Scientist: The target is a winged helix-turn-helix transcriptional regulator from Paenibacillus, possibly just one domain of it.

Its sequence is: MAPPIPPQAGEPGPAAEPAQPAFERAGAGAGAYRRPLRAGDIASGPFLLSAMERRLWKDNVEIVLTPTEWTLVKLLMEREGEGLSRDDILNAVWGRHYVGDLKIVDVNIRRIRQKIEIKPSDPKHIETLWGYGYRWNRSGDQ

The starting minibinder, 72 residues long, is: DEVEELLDDLYDYLESKGVDFMMEWDELNDDEISLTVIMKRKKTGKERIVKGKFKKKDLKFLIEEIKKLVEQ

Modelled complex:
Amino acid sequence: MAPPIPPQAGEPGPAAEPAQPAFERAGAGAGAYRRPLRAGDIASGPFLLSAMERRLWKDNVEIVLTPTEWTLVKLLMEREGEGLSRDDILNAVWGRHYVGDLKIVDVNIRRIRQKIEIKPSDPKHIETLWGYGYRWNRSGDQ
Amino acid sequence: DEVEELLDDLYDYLESKGVDFMMEWDELNDDEISLTVIMKRKKTGKERIVKGKFKKKDLKFLIEEIKKLVEQ
Repeated sequence: MAPPIPPQAGEPGPAAEPAQPAFERAGAGAGAYRRPLRAGDIASGPFLLSAMERRLWKDNVEIVLTPTEWTLVKLLMEREGEGLSRDDILNAVWGRHYVGDLKIVDVNIRRIRQKIEIKPSDPKHIETLWGYGYRWNRSGDQ
Repeated sequence: DEVEELLDDLYDYLESKGVDFMMEWDELNDDEISLTVIMKRKKTGKERIVKGKFKKKDLKFLIEEIKKLVEQ
């Protein structure tokens, strides 16, 4: 069966992330985002995530995400450069009362990579930390 | 598709055996996938790694070999 939609669909989960300050883009060229940054937006290299609209763009082209995928990307982008364990991701996205295994995390990461990575088998944006979890990588500048 | 079902079954098998593992895969072309499986024995902490490019037609055999490693 498809993984359940996180409790955040109209009802925030108990592990909802604290609000993060809006970040100015680092390393992005002038005019790289066609959309103005709004409170709660997250910009990272070619990506702009809108909290208000629950949408994501890469190079100003929309990446259509499911609600679960969007929540996962938001979590990773909020914690850019920080490694998150699969358990932390599960708790943050699906809540600590979710009944299931860590497979749902790995499945959703694979689906997101298929949508955002040039080569999903050699990902540049979502890095695997083997034996631990995943990280949103800043390496687009390196 | 058959690759996805086979690897889901492997995932469920490893989880049912309480193996500490991570698994990633992706299609490379019509005939091949990339697959990485890292398995850690909880008792000894010893890691086993299966990583590489594999033919889809050999996937059932590969999965059975992985299962044998876990059963040992």

What is the site like?

Colleague: The target presents Arg86, Lys103, Arg110 and Arg113 on helices, Thr128 and Tyr134 on strands, and Asp101, Pro120, Ser121, Trp130 and Gly131 on loops. Every structure and outcome here is computed, and none is measured.

Scientist: The binder's Glu15, in helix 1, lies against the target's like-charged Asp101. Its Glu24, in strand 1, salt-bridges Arg113, hydrogen-bonds to Thr128 and touches Trp130. What do E15K and E24Y do together?

Colleague: They are predicted to diminish binding. No reliable pose emerges. Losing the Arg113 salt bridge may be the cost, but this design cannot separate the mutations.

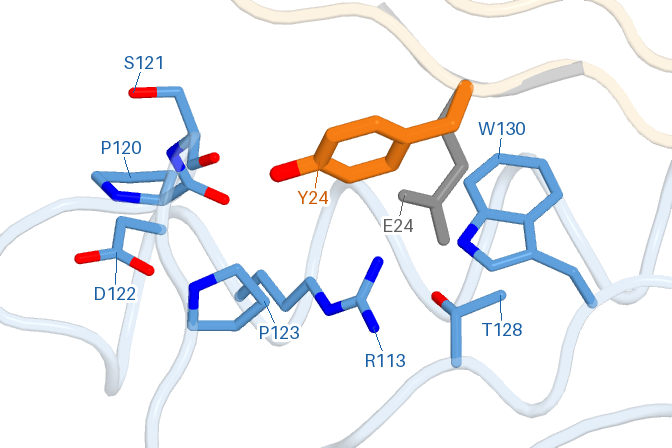
E24Y is overlaid on the parent's pose near Arg113, Thr128 and Trp130, with the old side chain gray, the new one orange and target residues blue. Only one of the repeated predictions is pictured each time, with dashes for its possible hydrogen bonds; a bond that most other predictions lack is treated as absent in the text.

Scientist: And E15K alone, replacing the acid beside the target's Asp101?

Colleague: Predicted binding is about unchanged. The pose is uncertain, but relieving that repulsion seems insufficient by itself.

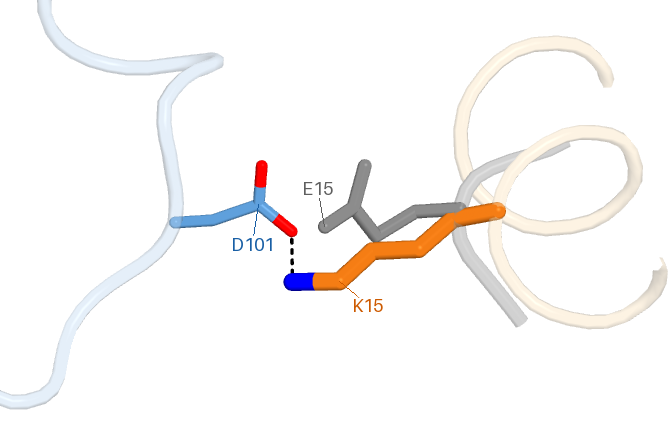
E15K is shown beside the target's Asp101.

Scientist: What about E24M, at the glutamate paired with the target's Arg113?

Colleague: That is predicted to diminish binding. The new contacts are unresolved, though methionine has no charge to offer the arginine, which probably matters.

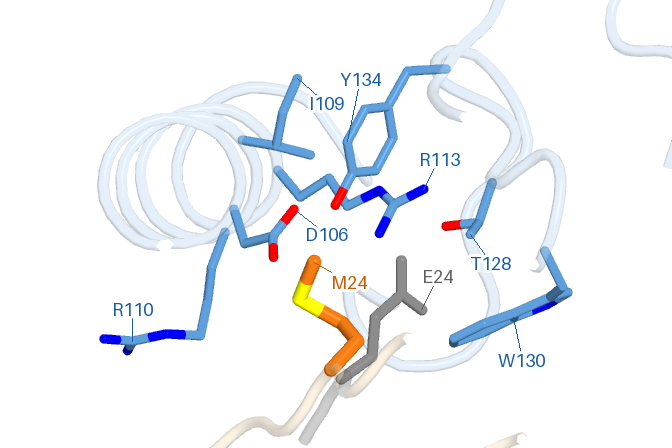
E24M is shown with target residues including Arg113, Thr128 and Trp130.

Scientist: The binder's Asp12, in helix 1, pairs with Lys103 and sits near Asp101. Suppose D12L comes with E24D, at Arg113's partner?

Colleague: The pair is predicted to diminish binding, with no dependable pose. Leucine forfeits a salt bridge, and aspartate may be too short to replace glutamate. Either could be responsible.

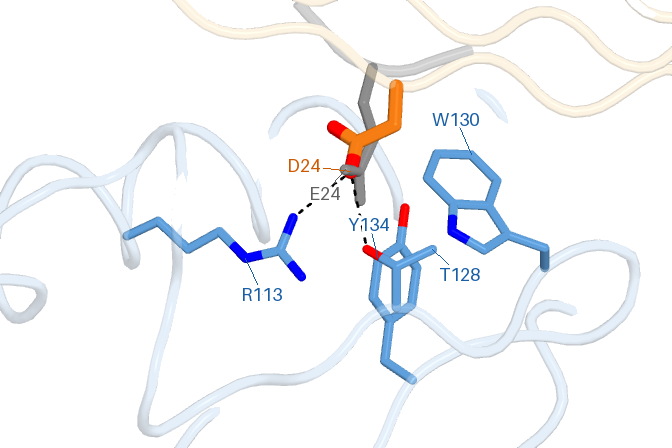
E24D appears with the target's Arg113, Thr128, Trp130 and Tyr134.

Scientist: In binder strand 2, Thr36 rests on the target's Trp130. How does T36S fare?

Colleague: Binding is expected to stay much the same, so the parent sequence is still the starting one. Serine's placement is unclear, but threonine's methyl group appears to add little.

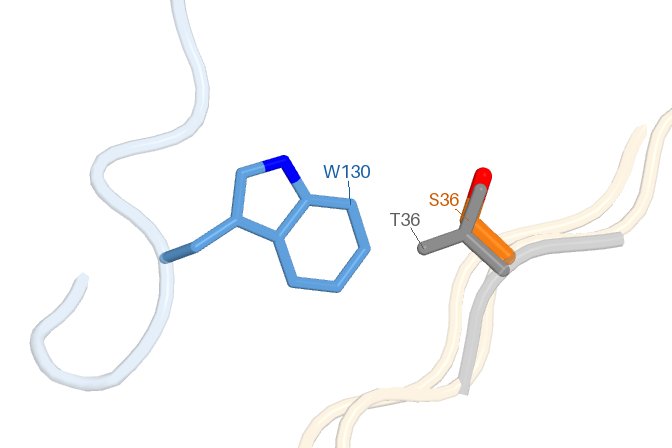
T36S is drawn next to the target's Trp130.

Scientist: Asp26, in binder strand 1, touches the target's Pro120 and Ser121. What if D26Y accompanies E15K, beside Asp101?

Colleague: This design is predicted to boost binding and becomes the parent sequence. Tyr26 keeps the loop contacts, lies against Arg110 and Arg113, and hydrogen-bonds to Arg113, while Lys15 salt-bridges Asp101. The binder's Tyr11 gains a hydrogen bond to Asp101, and its Trp25 loses a backbone one to Arg110. Since E15K alone changes little, the tyrosine probably drives the gain, perhaps with the lysine's help. An aromatic ring suits the flat faces of arginines.

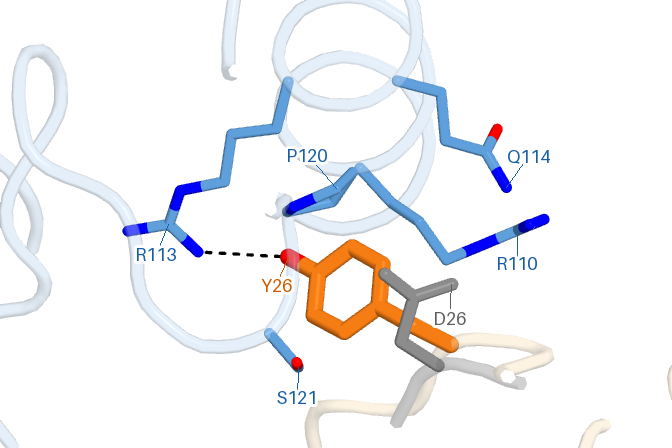
D26Y is shown among the target's Arg110, Arg113, Gln114, Pro120 and Ser121.

Scientist: Phe21, in binder strand 1, hydrogen-bonds through its backbone to the target's Arg86. What does F21Y do?

Colleague: The added hydroxyl is predicted to diminish binding. There is no trustworthy pose, and the old backbone contact doesn't explain the loss.

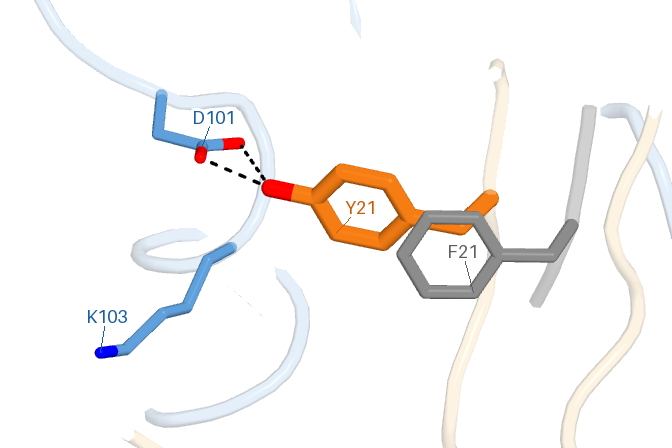
F21Y appears with the target's Asp101 and Lys103.

Scientist: On that same strand, Trp25 lies against the target's Arg110. How about W25E?

Colleague: It is predicted to diminish binding sharply. The geometry is uncertain, but a broad ring against Arg110 is apparently worth more here than an opposite charge.

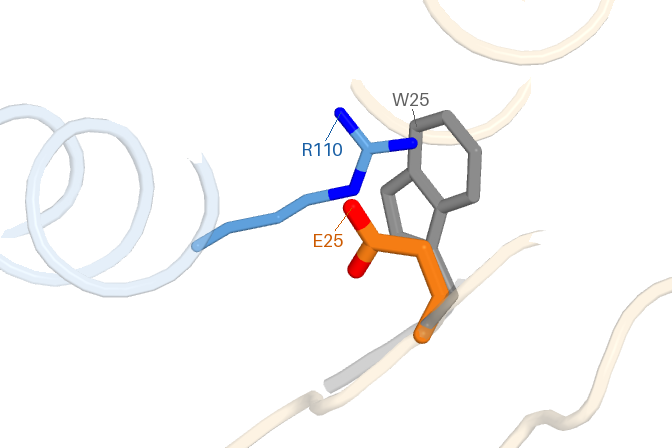
W25E is drawn beside the target's Arg110.

Scientist: Ile38, in binder strand 2, contacts the target's Trp130. What comes of I38F?

Colleague: It is predicted to boost binding greatly, and joins the parent sequence. Phe38 touches both Trp130 and Gly131, so the ring probably covers this loop more fully. The binder's Trp25 regains its backbone hydrogen bond to Arg110, although its Glu4 and Asp12 lose salt bridges to Arg110 and Lys103, respectively.

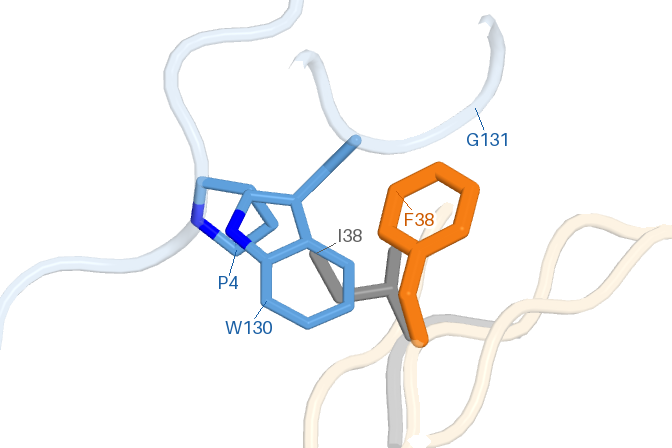
I38F is shown near the target's Pro4, Trp130 and Gly131, with the old binder overlaid on the new pose.

Scientist: The binder's Lys15 pairs with Asp101, and its Glu24 with Arg113. What happens with K15V plus E24M?

Colleague: Together they are predicted to diminish binding severely, and the pose is unresolved. Neither replacement can form a salt bridge. E24M is unfavorable alone in the starting sequence, so it probably contributes, but valine's share is unknown.

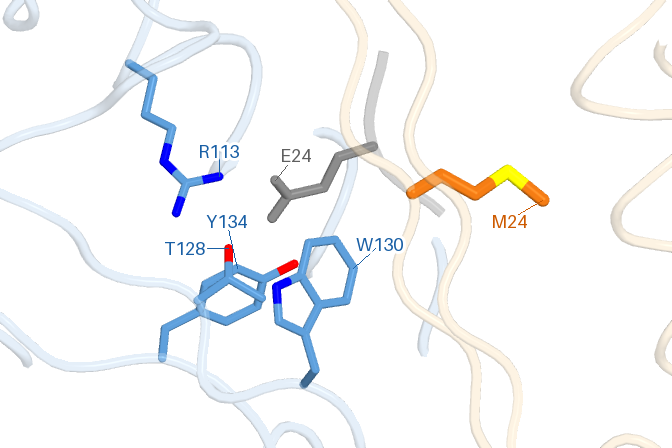
E24M is overlaid on the parent's pose by the target's Arg113, Thr128, Trp130 and Tyr134.

Scientist: Met22, in binder strand 1, nestles among the target's Arg86, Trp130, Gly131 and Tyr134. What about M22S?

Colleague: That mutation is predicted to diminish binding greatly. Ser22 touches Trp130 and hydrogen-bonds to the Gly131 backbone, but no longer reaches Arg86 or Tyr134. The binder's Tyr11 also stops packing against Asp101. The new bond probably cannot repay the lost packing.

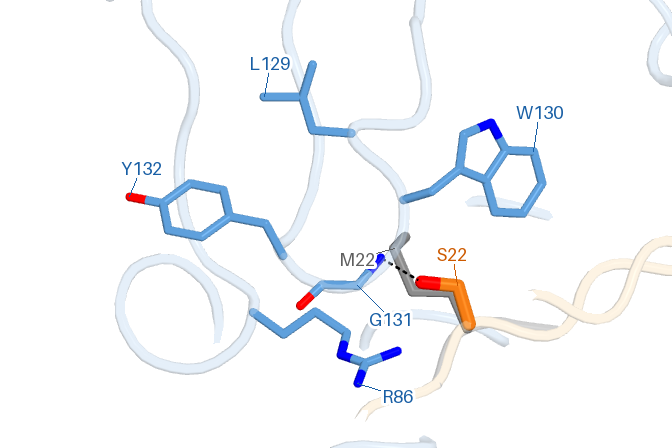
M22S is shown near the target's Arg86, Trp130 and Gly131, with the old binder overlaid on the new pose.

Scientist: And M22Q, in that same niche?

Colleague: Predicted binding holds about level, and the parent sequence keeps methionine. Gln22 bonds to the Gly131 backbone as serine does, but reaches Arg86 as well as Trp130. That suggests length matters more here than being nonpolar.

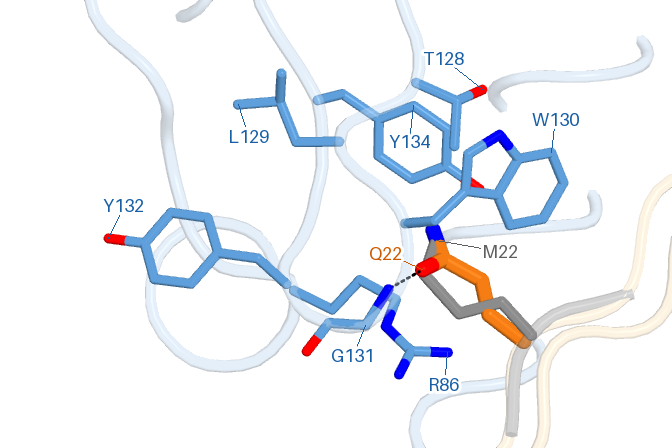
M22Q appears with target residues including Arg86, Trp130, Gly131 and Tyr134.

Scientist: What does E24K do, where the binder's glutamate meets Arg113 and Thr128?

Colleague: Reversing the charge is predicted to diminish binding steeply. No pose is reliable, but lysine would remove the salt bridge and plausibly repel Arg113.

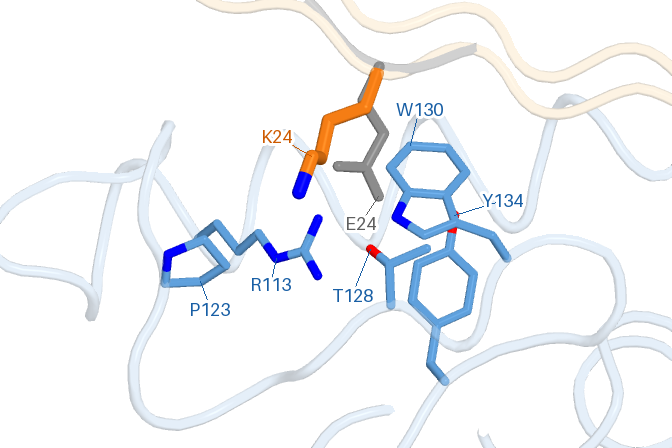
E24K is overlaid on the parent's pose near the target's Arg113, Thr128 and Trp130.

Scientist: The binder's Lys15 salt-bridges Asp101, and its Phe38 covers Trp130 and Gly131. How do K15H and F38W fare together?

Colleague: They leave predicted binding roughly where it is, and neither is kept. His15 only grazes Asp101, while Trp38 retains both loop contacts. Both mutations may be tolerated, or their effects may cancel.

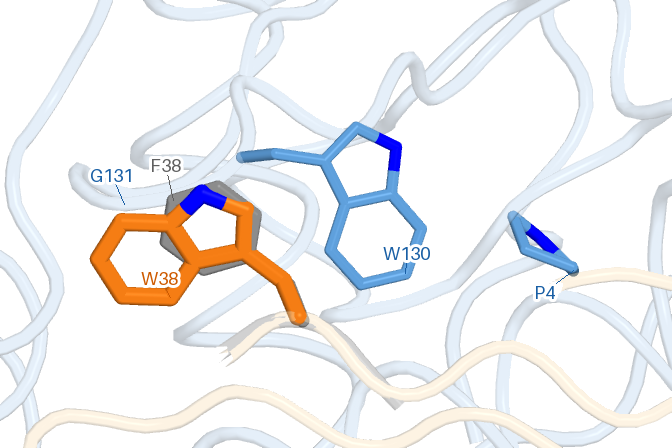
F38W is drawn with the target's Pro4, Trp130 and Gly131.

Scientist: What about E24M alone in this parent sequence, where Glu24 still meets the target's Arg113, Thr128 and Trp130?

Colleague: Here it is predicted to diminish binding greatly, again without a clear pose. A large loss therefore doesn't require K15V, and glutamate's polar contacts are probably what methionine fails to replace.

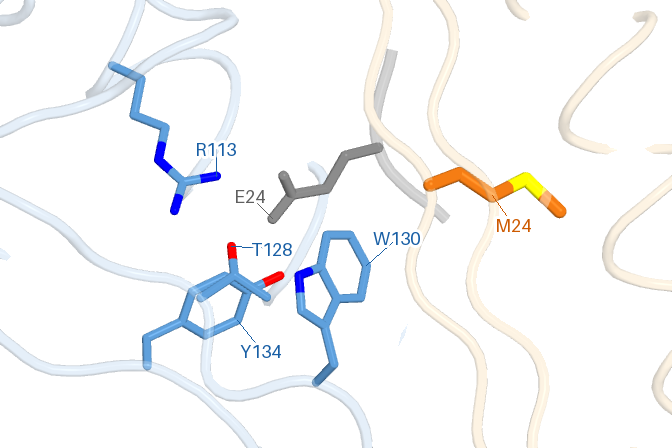
E24M is superimposed on the parent's pose beside the target's Arg113, Thr128, Trp130 and Tyr134.

Scientist: And F21P, at the binder residue whose backbone bonds to the target's Arg86?

Colleague: Proline is predicted to boost binding and is carried forward. The backbone bond survives, the binder's Asp20 gains a salt bridge with Arg86, and its Met22 trades contact with Gly131 for Gly133. Lys15 loses its packing against Asp101 but keeps the salt bridge. Proline restricts the backbone, so it may hold this stretch in a shape that suits Arg86.

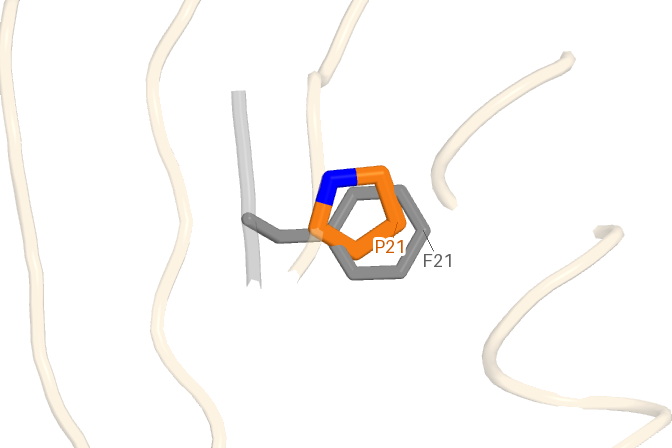
F21P is shown with no target residue close enough to be drawn.

Scientist: Which design comes out best overall?

Colleague: The one carrying E15K, F21P, D26Y and I38F, which together are predicted to boost binding greatly over the start. Its interface is modelled with confidence.

Its sequence is: DEVEELLDDLYDYLKSKGVDPMMEWYELNDDEISLTVFMKRKKTGKERIVKGKFKKKDLKFLIEEIKKLVEQ

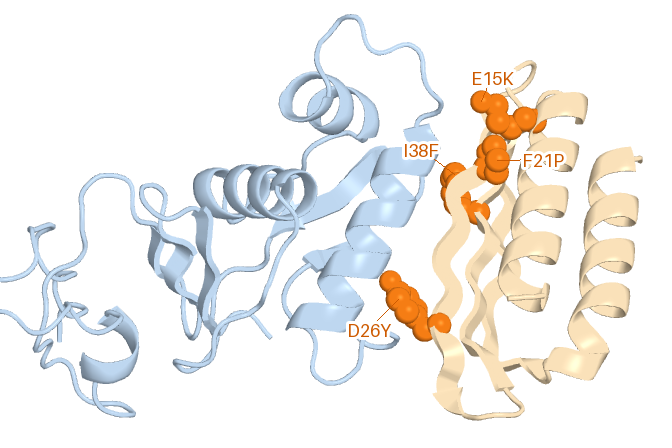
The whole final complex has the target in pale blue, the binder in pale orange and the side chains that differ from the start as orange spheres.

Scientist: So what does this target want from a binder?

Colleague: The predictions favor an interface built around binder strand 1. Glu24 supplies an acid for Arg113 and Thr128, while Trp25 and Tyr26 set aromatic rings against the target's arginines. Position 22 suits a long side chain, methionine or glutamine, that reaches Arg86 and Trp130, and position 21 suits proline. On strand 2, phenylalanine at 38 is favored over the target's Trp130 and Gly131. Lys15 complements Asp101, though it shows no benefit alone.

The predictions argue against removing or reversing the binder's charge at 24, shortening 22 to serine, swapping the ring at 25 for an acid, or placing tyrosine at 21.